# Nanobody variants against (R)-mandelonitrile lyase

The target is (R)-mandelonitrile lyase.

Target sequence: MWASNGDINASGGLVTFEPGARSAWHTHPYGQYLMVTSGVGLIQEWGKPIREIHPGDVVWCPPDVKHWHGASPATAMTHLAVTGTVDGKNAEWLEKVTDDQYNDR

Starting nanobody, numbered sequentially along the chain: DVQLVESGGGLVQAGGSLRLSCAASGFTADYYYDYWGRQAPGKGREWVSGISDYRGTTAYASSVKGRFTISRDNAKNTLYLQMNNLKPEDTALYYCARDDLDEIGIYVDEYWGQGTQVTVSS

In silico complex, binder last:
């Protein structure tokens, strides 16, 4: 895990979601790359269908696009996140992803 | 420790307005999401409107969009819901809530107020 610094304006982290776990709806002001390392992930942009993501996949989450990501119901999922970061903040957390939204696949 | 206290409910005629307040105290989480929900008699809870902690981005249920406005005064730790053009179907117990999140956006805890009654007569 690393925080942004004066030379690199990105933070990084390795994140594991337990089966069925997912983030809130959110945006990244400066975007985010996700690199799936294990398990089966799910990701959804607002207004679009849910996508599966798998180990080796690299996903670009563009600035200010509302989305969520997490693990499938069956497996945990781990990804590296590299996120543009301003003043220690790199996301705007929005409302909960409901069970109905998560299960709409 | 943590507390959410609603006020401002009452009886109002259709077409009228009310402003609900929610005083928050004792919260220490770095990441959270504030929202209003409501529960009409004999029905499940309905999410009404929410506001983000960082940039104050608002969202509304389709049933209230254009009529209700959520806002927050961070200096007073108070959440508001301005309700205009009220209809009988808006009659419900209105509650404020806070979801605390961790740094990766997973919910840690949920907190609920006791609610304030809004009754809209025809």
């Amino acid at each position: 895990m690393w925080a942004s610094n004066g030379d690199i304006n990105a933070s990084g982290g390795l994140v594991t979601f337990e089966p069925g776990a997912r983030s809130a709806w959110h945006t990244h002001p400066y975007g985010q790359y996700l690199m799936v390392t294990s398990g089966v992930g799910l990701i959804q942009e607002w207004g679009k269908p849910i996508r599966e993501i798998h180990p080796g996949d690299v996903v670009w989450c563009p600035p200010d696009v509302k989305h969520w990501h997490g693990a499938s119901p069956a497996t945990a999922m781990t990804h590296l996140a590299v996120t543009g970061t301003v003043d220690g903040k790199n996301a705007e957390w929005l409302e909960k992803v409901t069970d109905d939204q998560y299960n709409d696949r | 420790d943590v507390q959410l206290v609603e006020s401002g409910g009452g009886l109002v005629q259709a077409g009228g307005s009310l402003r609900l307040s929610c005083a928050a105290s004792g919260f220490t989480a770095d990441y959270y999401y504030d929202y209003w929900g409501r529960q009409a008699p004999g029905k499940g809870r309905e999410w009404v409107s929410g506001i983000s902690d960082y940039r104050g981005t608002t969202a509304y249920a389709s049933s209230v969009k254009g009529r209700f406005t959520i806002s927050r005064d961070n200096a007073k730790n108070t959440l508001y819901l301005q309700m205009n053009n009220l209809k009988p179907e808006d009659t419900a117990l209105y509650y404020c809530a806070r979801d605390d999140l961790d740094e990766i956006g997973i919910y840690v805890d949920e907190y609920w107020g006791q609610g304030t009654q809004v009754t809209v007569s025809s």

All structures and binding effects are predictions, obtained by scoring modelled interfaces rather than by experiment.

## 1. Y107K

Y107K, in CDR3, is predicted to diminish binding relative to the starting design. The tyrosine lies against target K96, whereas the mutant cannot be placed reliably on the target. Repulsion between the two lysines is a plausible cause.

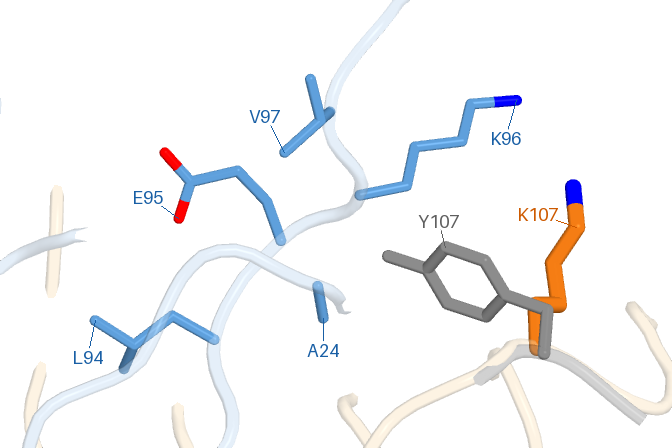
Y107K near target A24 and L94 to V97, with the old side chain gray, the new one orange and target residues blue. In every panel, a dashed line is a polar contact in that particular model; the text follows the consensus of the predictions, so the two can differ.

## 2. Y33K, G105H and Y107E

With Y33K in CDR1 and G105H and Y107E in CDR3, the modelled interaction gets far weaker. Originally, Y33 rests on target L94 and E95, G105 forms a backbone hydrogen bond with target A24, and Y107 meets target K96. No dependable binding geometry remains, and the blame cannot be divided among the edits.

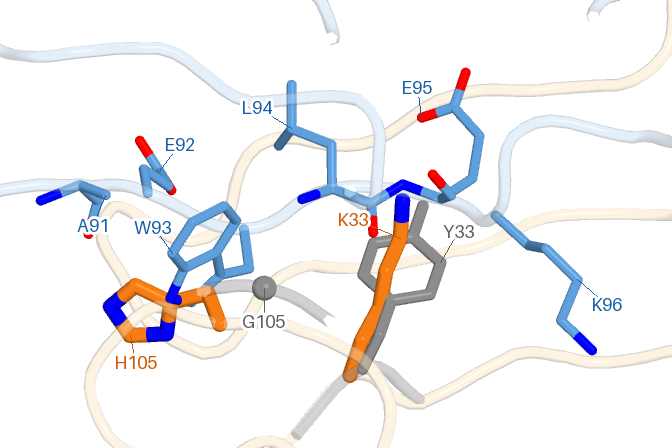
Y33K and G105H, laid onto the earlier design's pose, with target A91 to K96.

## 3. Y33A

The Y33A mutant is predicted to bind more weakly. Its placement is uncertain, but a methyl group is probably too small to replace the ring's packing against target L94 and E95.

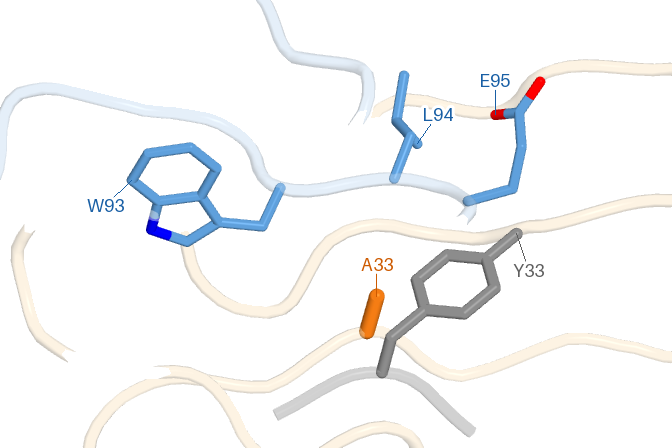
Y33A with target W93, L94 and E95.

## 4. L101D

L101D, in CDR3, is expected to hurt severely. The leucine packs against target W93, and the mutant finds no convincing pose. Aspartate likely gives up that hydrophobic contact while introducing a charge that is costly to bury.

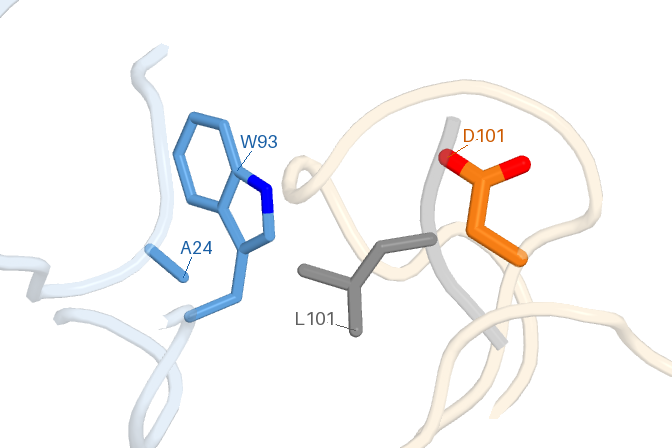
L101D with target A24 and W93.

## 5. Y107S

Y107S is predicted to boost binding, and this mutant becomes the running best. Serine only grazes target K96, where tyrosine packed, and binder T57 loses a backbone hydrogen bond to target E92. These contacts do not explain the gain, though the ring appears dispensable.

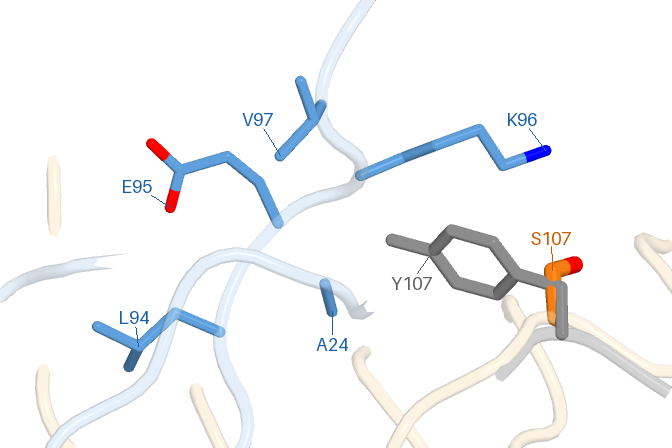
Y107S with target A24 and L94 to V97.

## 6. Y54F

Y54F, in CDR2, leaves predicted binding about the same and is not kept. Both rings lie against target K89 and E92, suggesting that the hydroxyl contributes little.

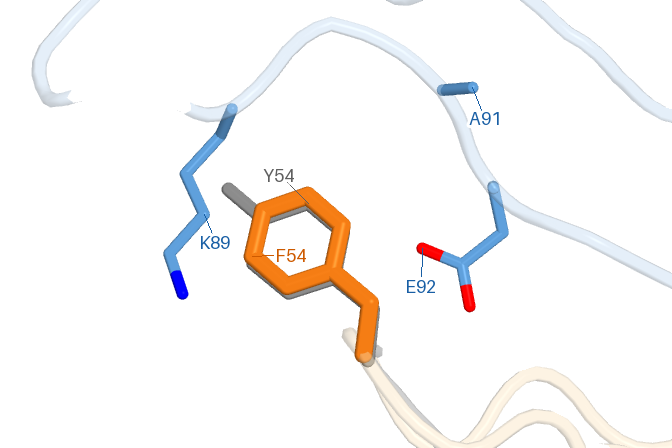
Y54F with target K89, A91 and E92.

## 7. L101Y

The modelled interaction gets stronger with L101Y, which joins Y107S in the running best. Leucine reaches only target W93, while tyrosine also packs against A24, L94 and K96 and hydrogen-bonds to the backbone of the last two. The larger, uncharged side chain plausibly fills this site better. Elsewhere, binder D99 gains packing against target K96, and binder T57 recovers its backbone hydrogen bond to target E92 but loses contact with L94.

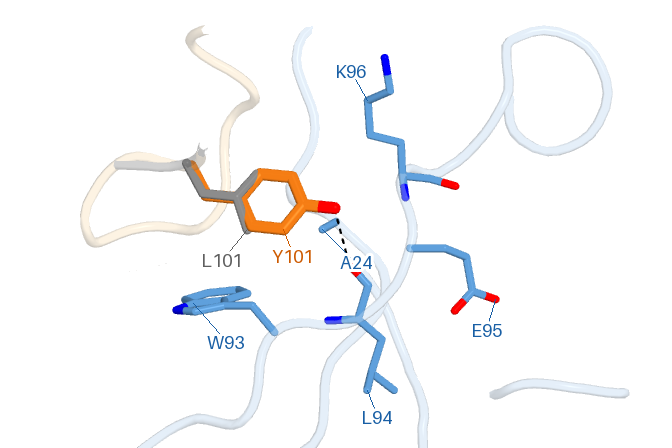
L101Y with target A24 and W93 to K96.

## 8. Y31G, D99Y and D102F

Combining Y31G in CDR1 with D99Y and D102F in CDR3 is far inferior by the score. In the running best, Y31 rests against target W93, which binder D102 only brushes, and D99 forms a salt bridge with target K96. The mutant has no trustworthy pose. Losing the ring or the salt bridge could account for this, but neither is tested alone.

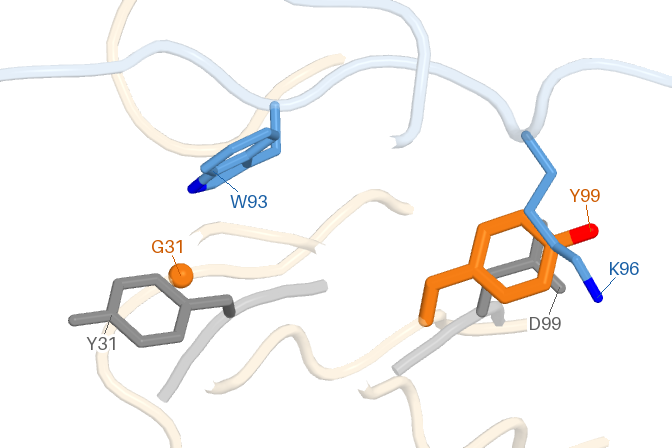
D99Y and Y31G with target W93 and K96.

## 9. S52G, Y54E and I104F

With S52G and Y54E in CDR2 and I104F in CDR3, the mutant is predicted to bind more tightly, and all three edits enter the running best. G52 gives up serine's hydrogen bond to target E92. E54 retains tyrosine's contact with target K89, adds a salt bridge to it and touches E92. F104 keeps target V15 as a partner but exchanges F17 for M1.

Nearby, binder R55 loses contact with target P29, and binder D53 gains hydrogen bonds to the backbone of target W93, despite approaching the like-charged E92. Charge pairing, a more flexible loop or aromatic packing could each contribute, and their effects cannot be separated.

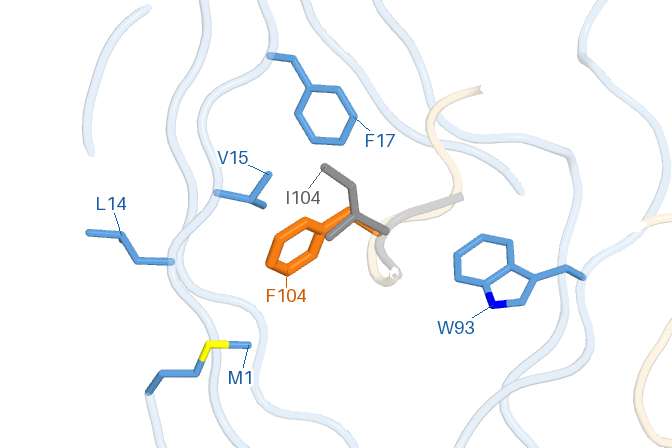
I104F with target M1, L14, V15, F17 and W93.

## 10. Y101F

Y101F is roughly level by the score, so tyrosine stays. Phenylalanine preserves packing against target A24, W93 and K96 but lacks the hydrogen bonds to the target backbone. The advantage over leucine therefore seems to come mainly from the ring.

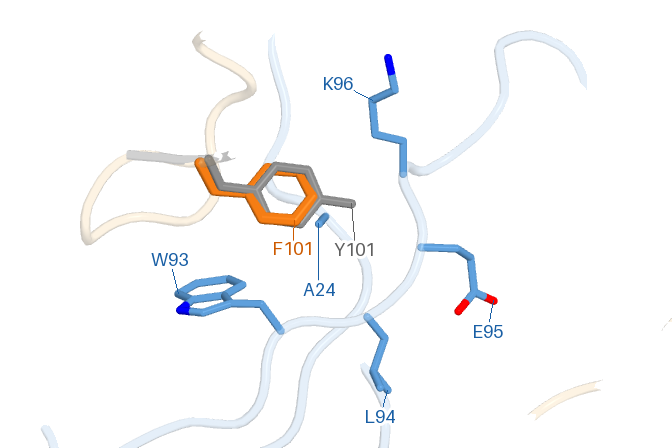
Y101F with target A24 and W93 to K96.

## 11. Y33I, F104Y and S107R

Together, Y33I, F104Y and S107R are predicted to diminish binding sharply. Beforehand, Y33 covers target L94 and E95, F104 meets target M1 and V15, and S107 scarcely reaches target K96. The new contacts cannot be modelled with confidence. Removing the ring at 33 and adding a positive charge at 107 both echo earlier setbacks, making them likely contributors.

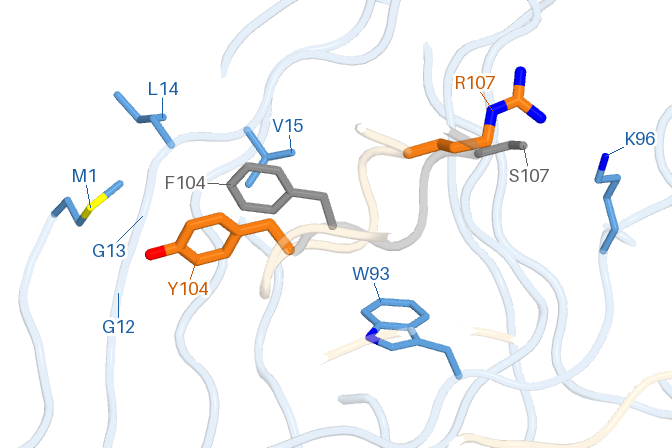
F104Y and S107R with target residues including M1, V15, W93 and K96.

## 12. Y31I, Y33M and R55Y

The combination of Y31I, Y33M and R55Y is expected to hurt. I31 still contacts target W93, and M33 still contacts target L94 and E95. In CDR2, Y55 keeps the backbone hydrogen bond to target E92 but trades arginine's salt bridge with D64 for packing against P29, K89, A91 and E92. Binder D53 also loses its hydrogen bonds to target W93, gaining one to E92. The added packing may not repay the lost polar contacts or CDR1 rings.

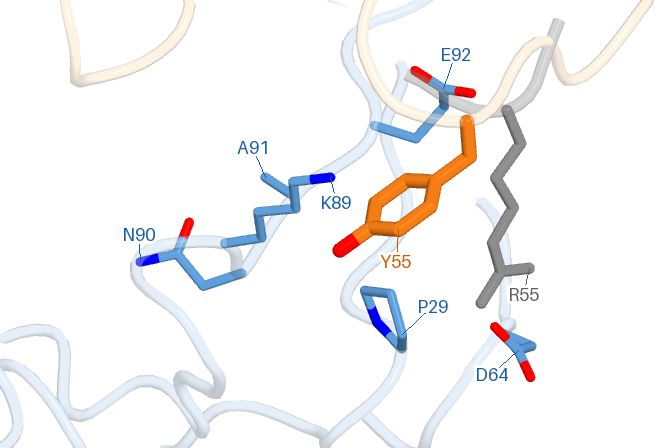
R55Y with target P29, D64 and K89 to E92.

## 13. D53W

D53W, in CDR2, makes the modelled interaction weaker. Aspartate packs against target W93 and hydrogen-bonds to its backbone, whereas tryptophan merely skims E92. Those contacts apparently outweigh any relief from removing a negative charge beside target E92.

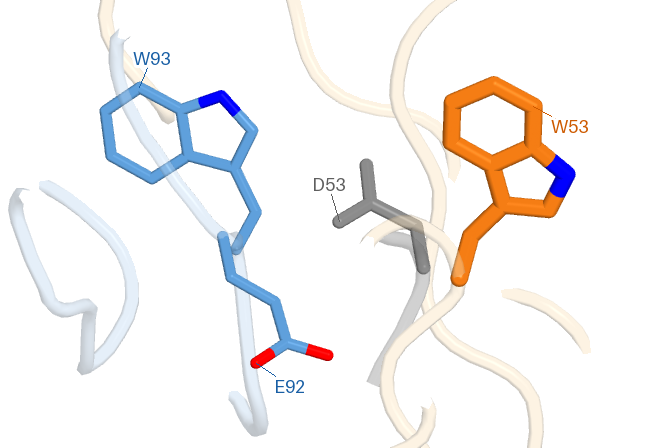
D53W with target E92 and W93.

## 14. G56S

Predicted binding hardly changes with G56S, in CDR2, and the edit is not kept. Both residues make a backbone hydrogen bond to target E92, which a small side chain seems not to disturb.

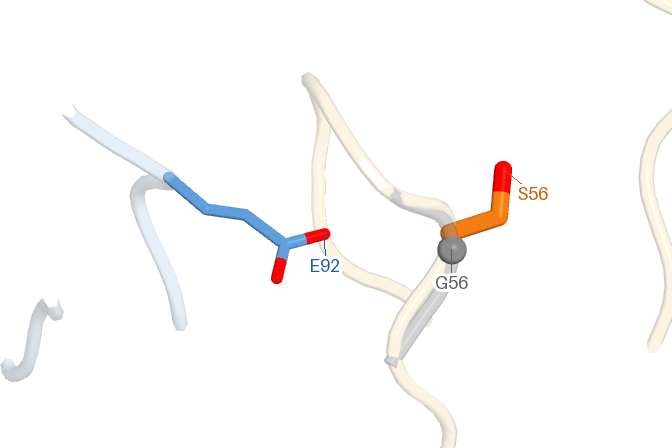
G56S with target E92.

## 15. F104Y

F104Y alone is about neutral by the score, leaving the running best unchanged. Tyrosine stays against target V15 but loses M1. That contact thus appears minor, and suspicion in mutant 11 falls more heavily on the other two edits.

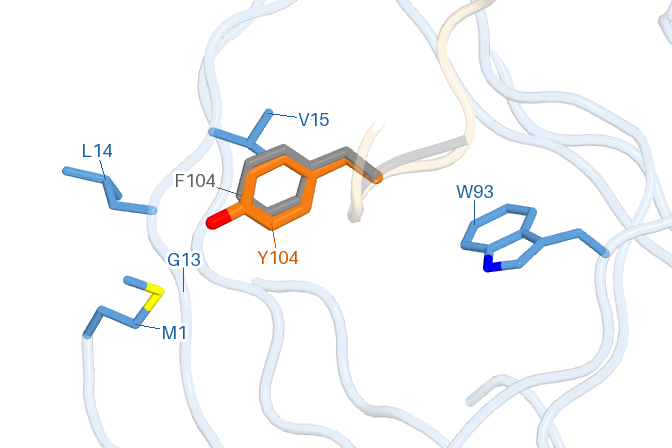
F104Y with target M1, G13, L14, V15 and W93.

## 16. Y31T, R55Y and G105T

The mutant carrying Y31T, R55Y and G105T is predicted to bind far more weakly. The original residues supply packing against target W93, the salt bridge to D64 and the backbone hydrogen bond with A24, respectively. No reliable pose emerges after the edits. A side chain at 105 may obstruct the backbone's close approach, although that position is never edited alone.

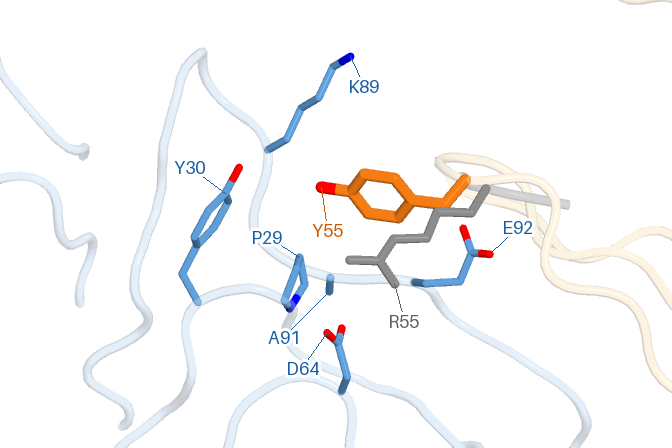
R55Y with target residues including P29, D64, K89 and E92.

## The overall best design

Mutant 9 is the overall best, carrying S52G, Y54E, L101Y, I104F and Y107S. It is far superior to the starting design by the score, and its interface is predicted with moderate confidence.

Final sequence: DVQLVESGGGLVQAGGSLRLSCAASGFTADYYYDYWGRQAPGKGREWVSGIGDERGTTAYASSVKGRFTISRDNAKNTLYLQMNNLKPEDTALYYCARDDYDEFGISVDEYWGQGTQVTVSS

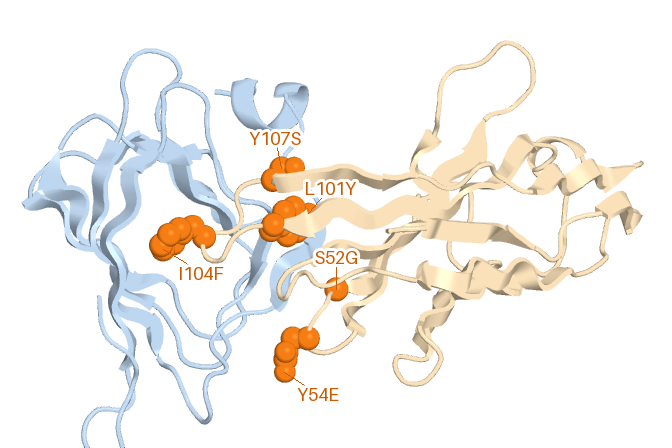
The final complex, with the target pale blue, the binder pale orange and side chains that differ from the start as orange spheres.

## What this target wants from a binder

The predictions favor a binder that engages target E92 to K96 with all three CDRs. Aromatic residues carry much of the packing: binder Y31 against target W93, Y33 against L94 and E95, and tyrosine or phenylalanine at 101 against A24, W93 and K96. Either ring also suits position 104, beside target V15.

Around these, the favored design pairs charges: binder E54 with target K89, R55 with D64, and D99 and E110 with K96. Binder D53, positions 55 to 57 and G105 add backbone hydrogen bonds. Small residues suit 56 and 107, and the best design has glycine at 52.

The predictions argue against aspartate at 101, lysine at 107, alanine at 33 and tryptophan at 53. Replacing binder Y31, R55, D99 or G105 also looks risky, though that evidence comes only from combined edits.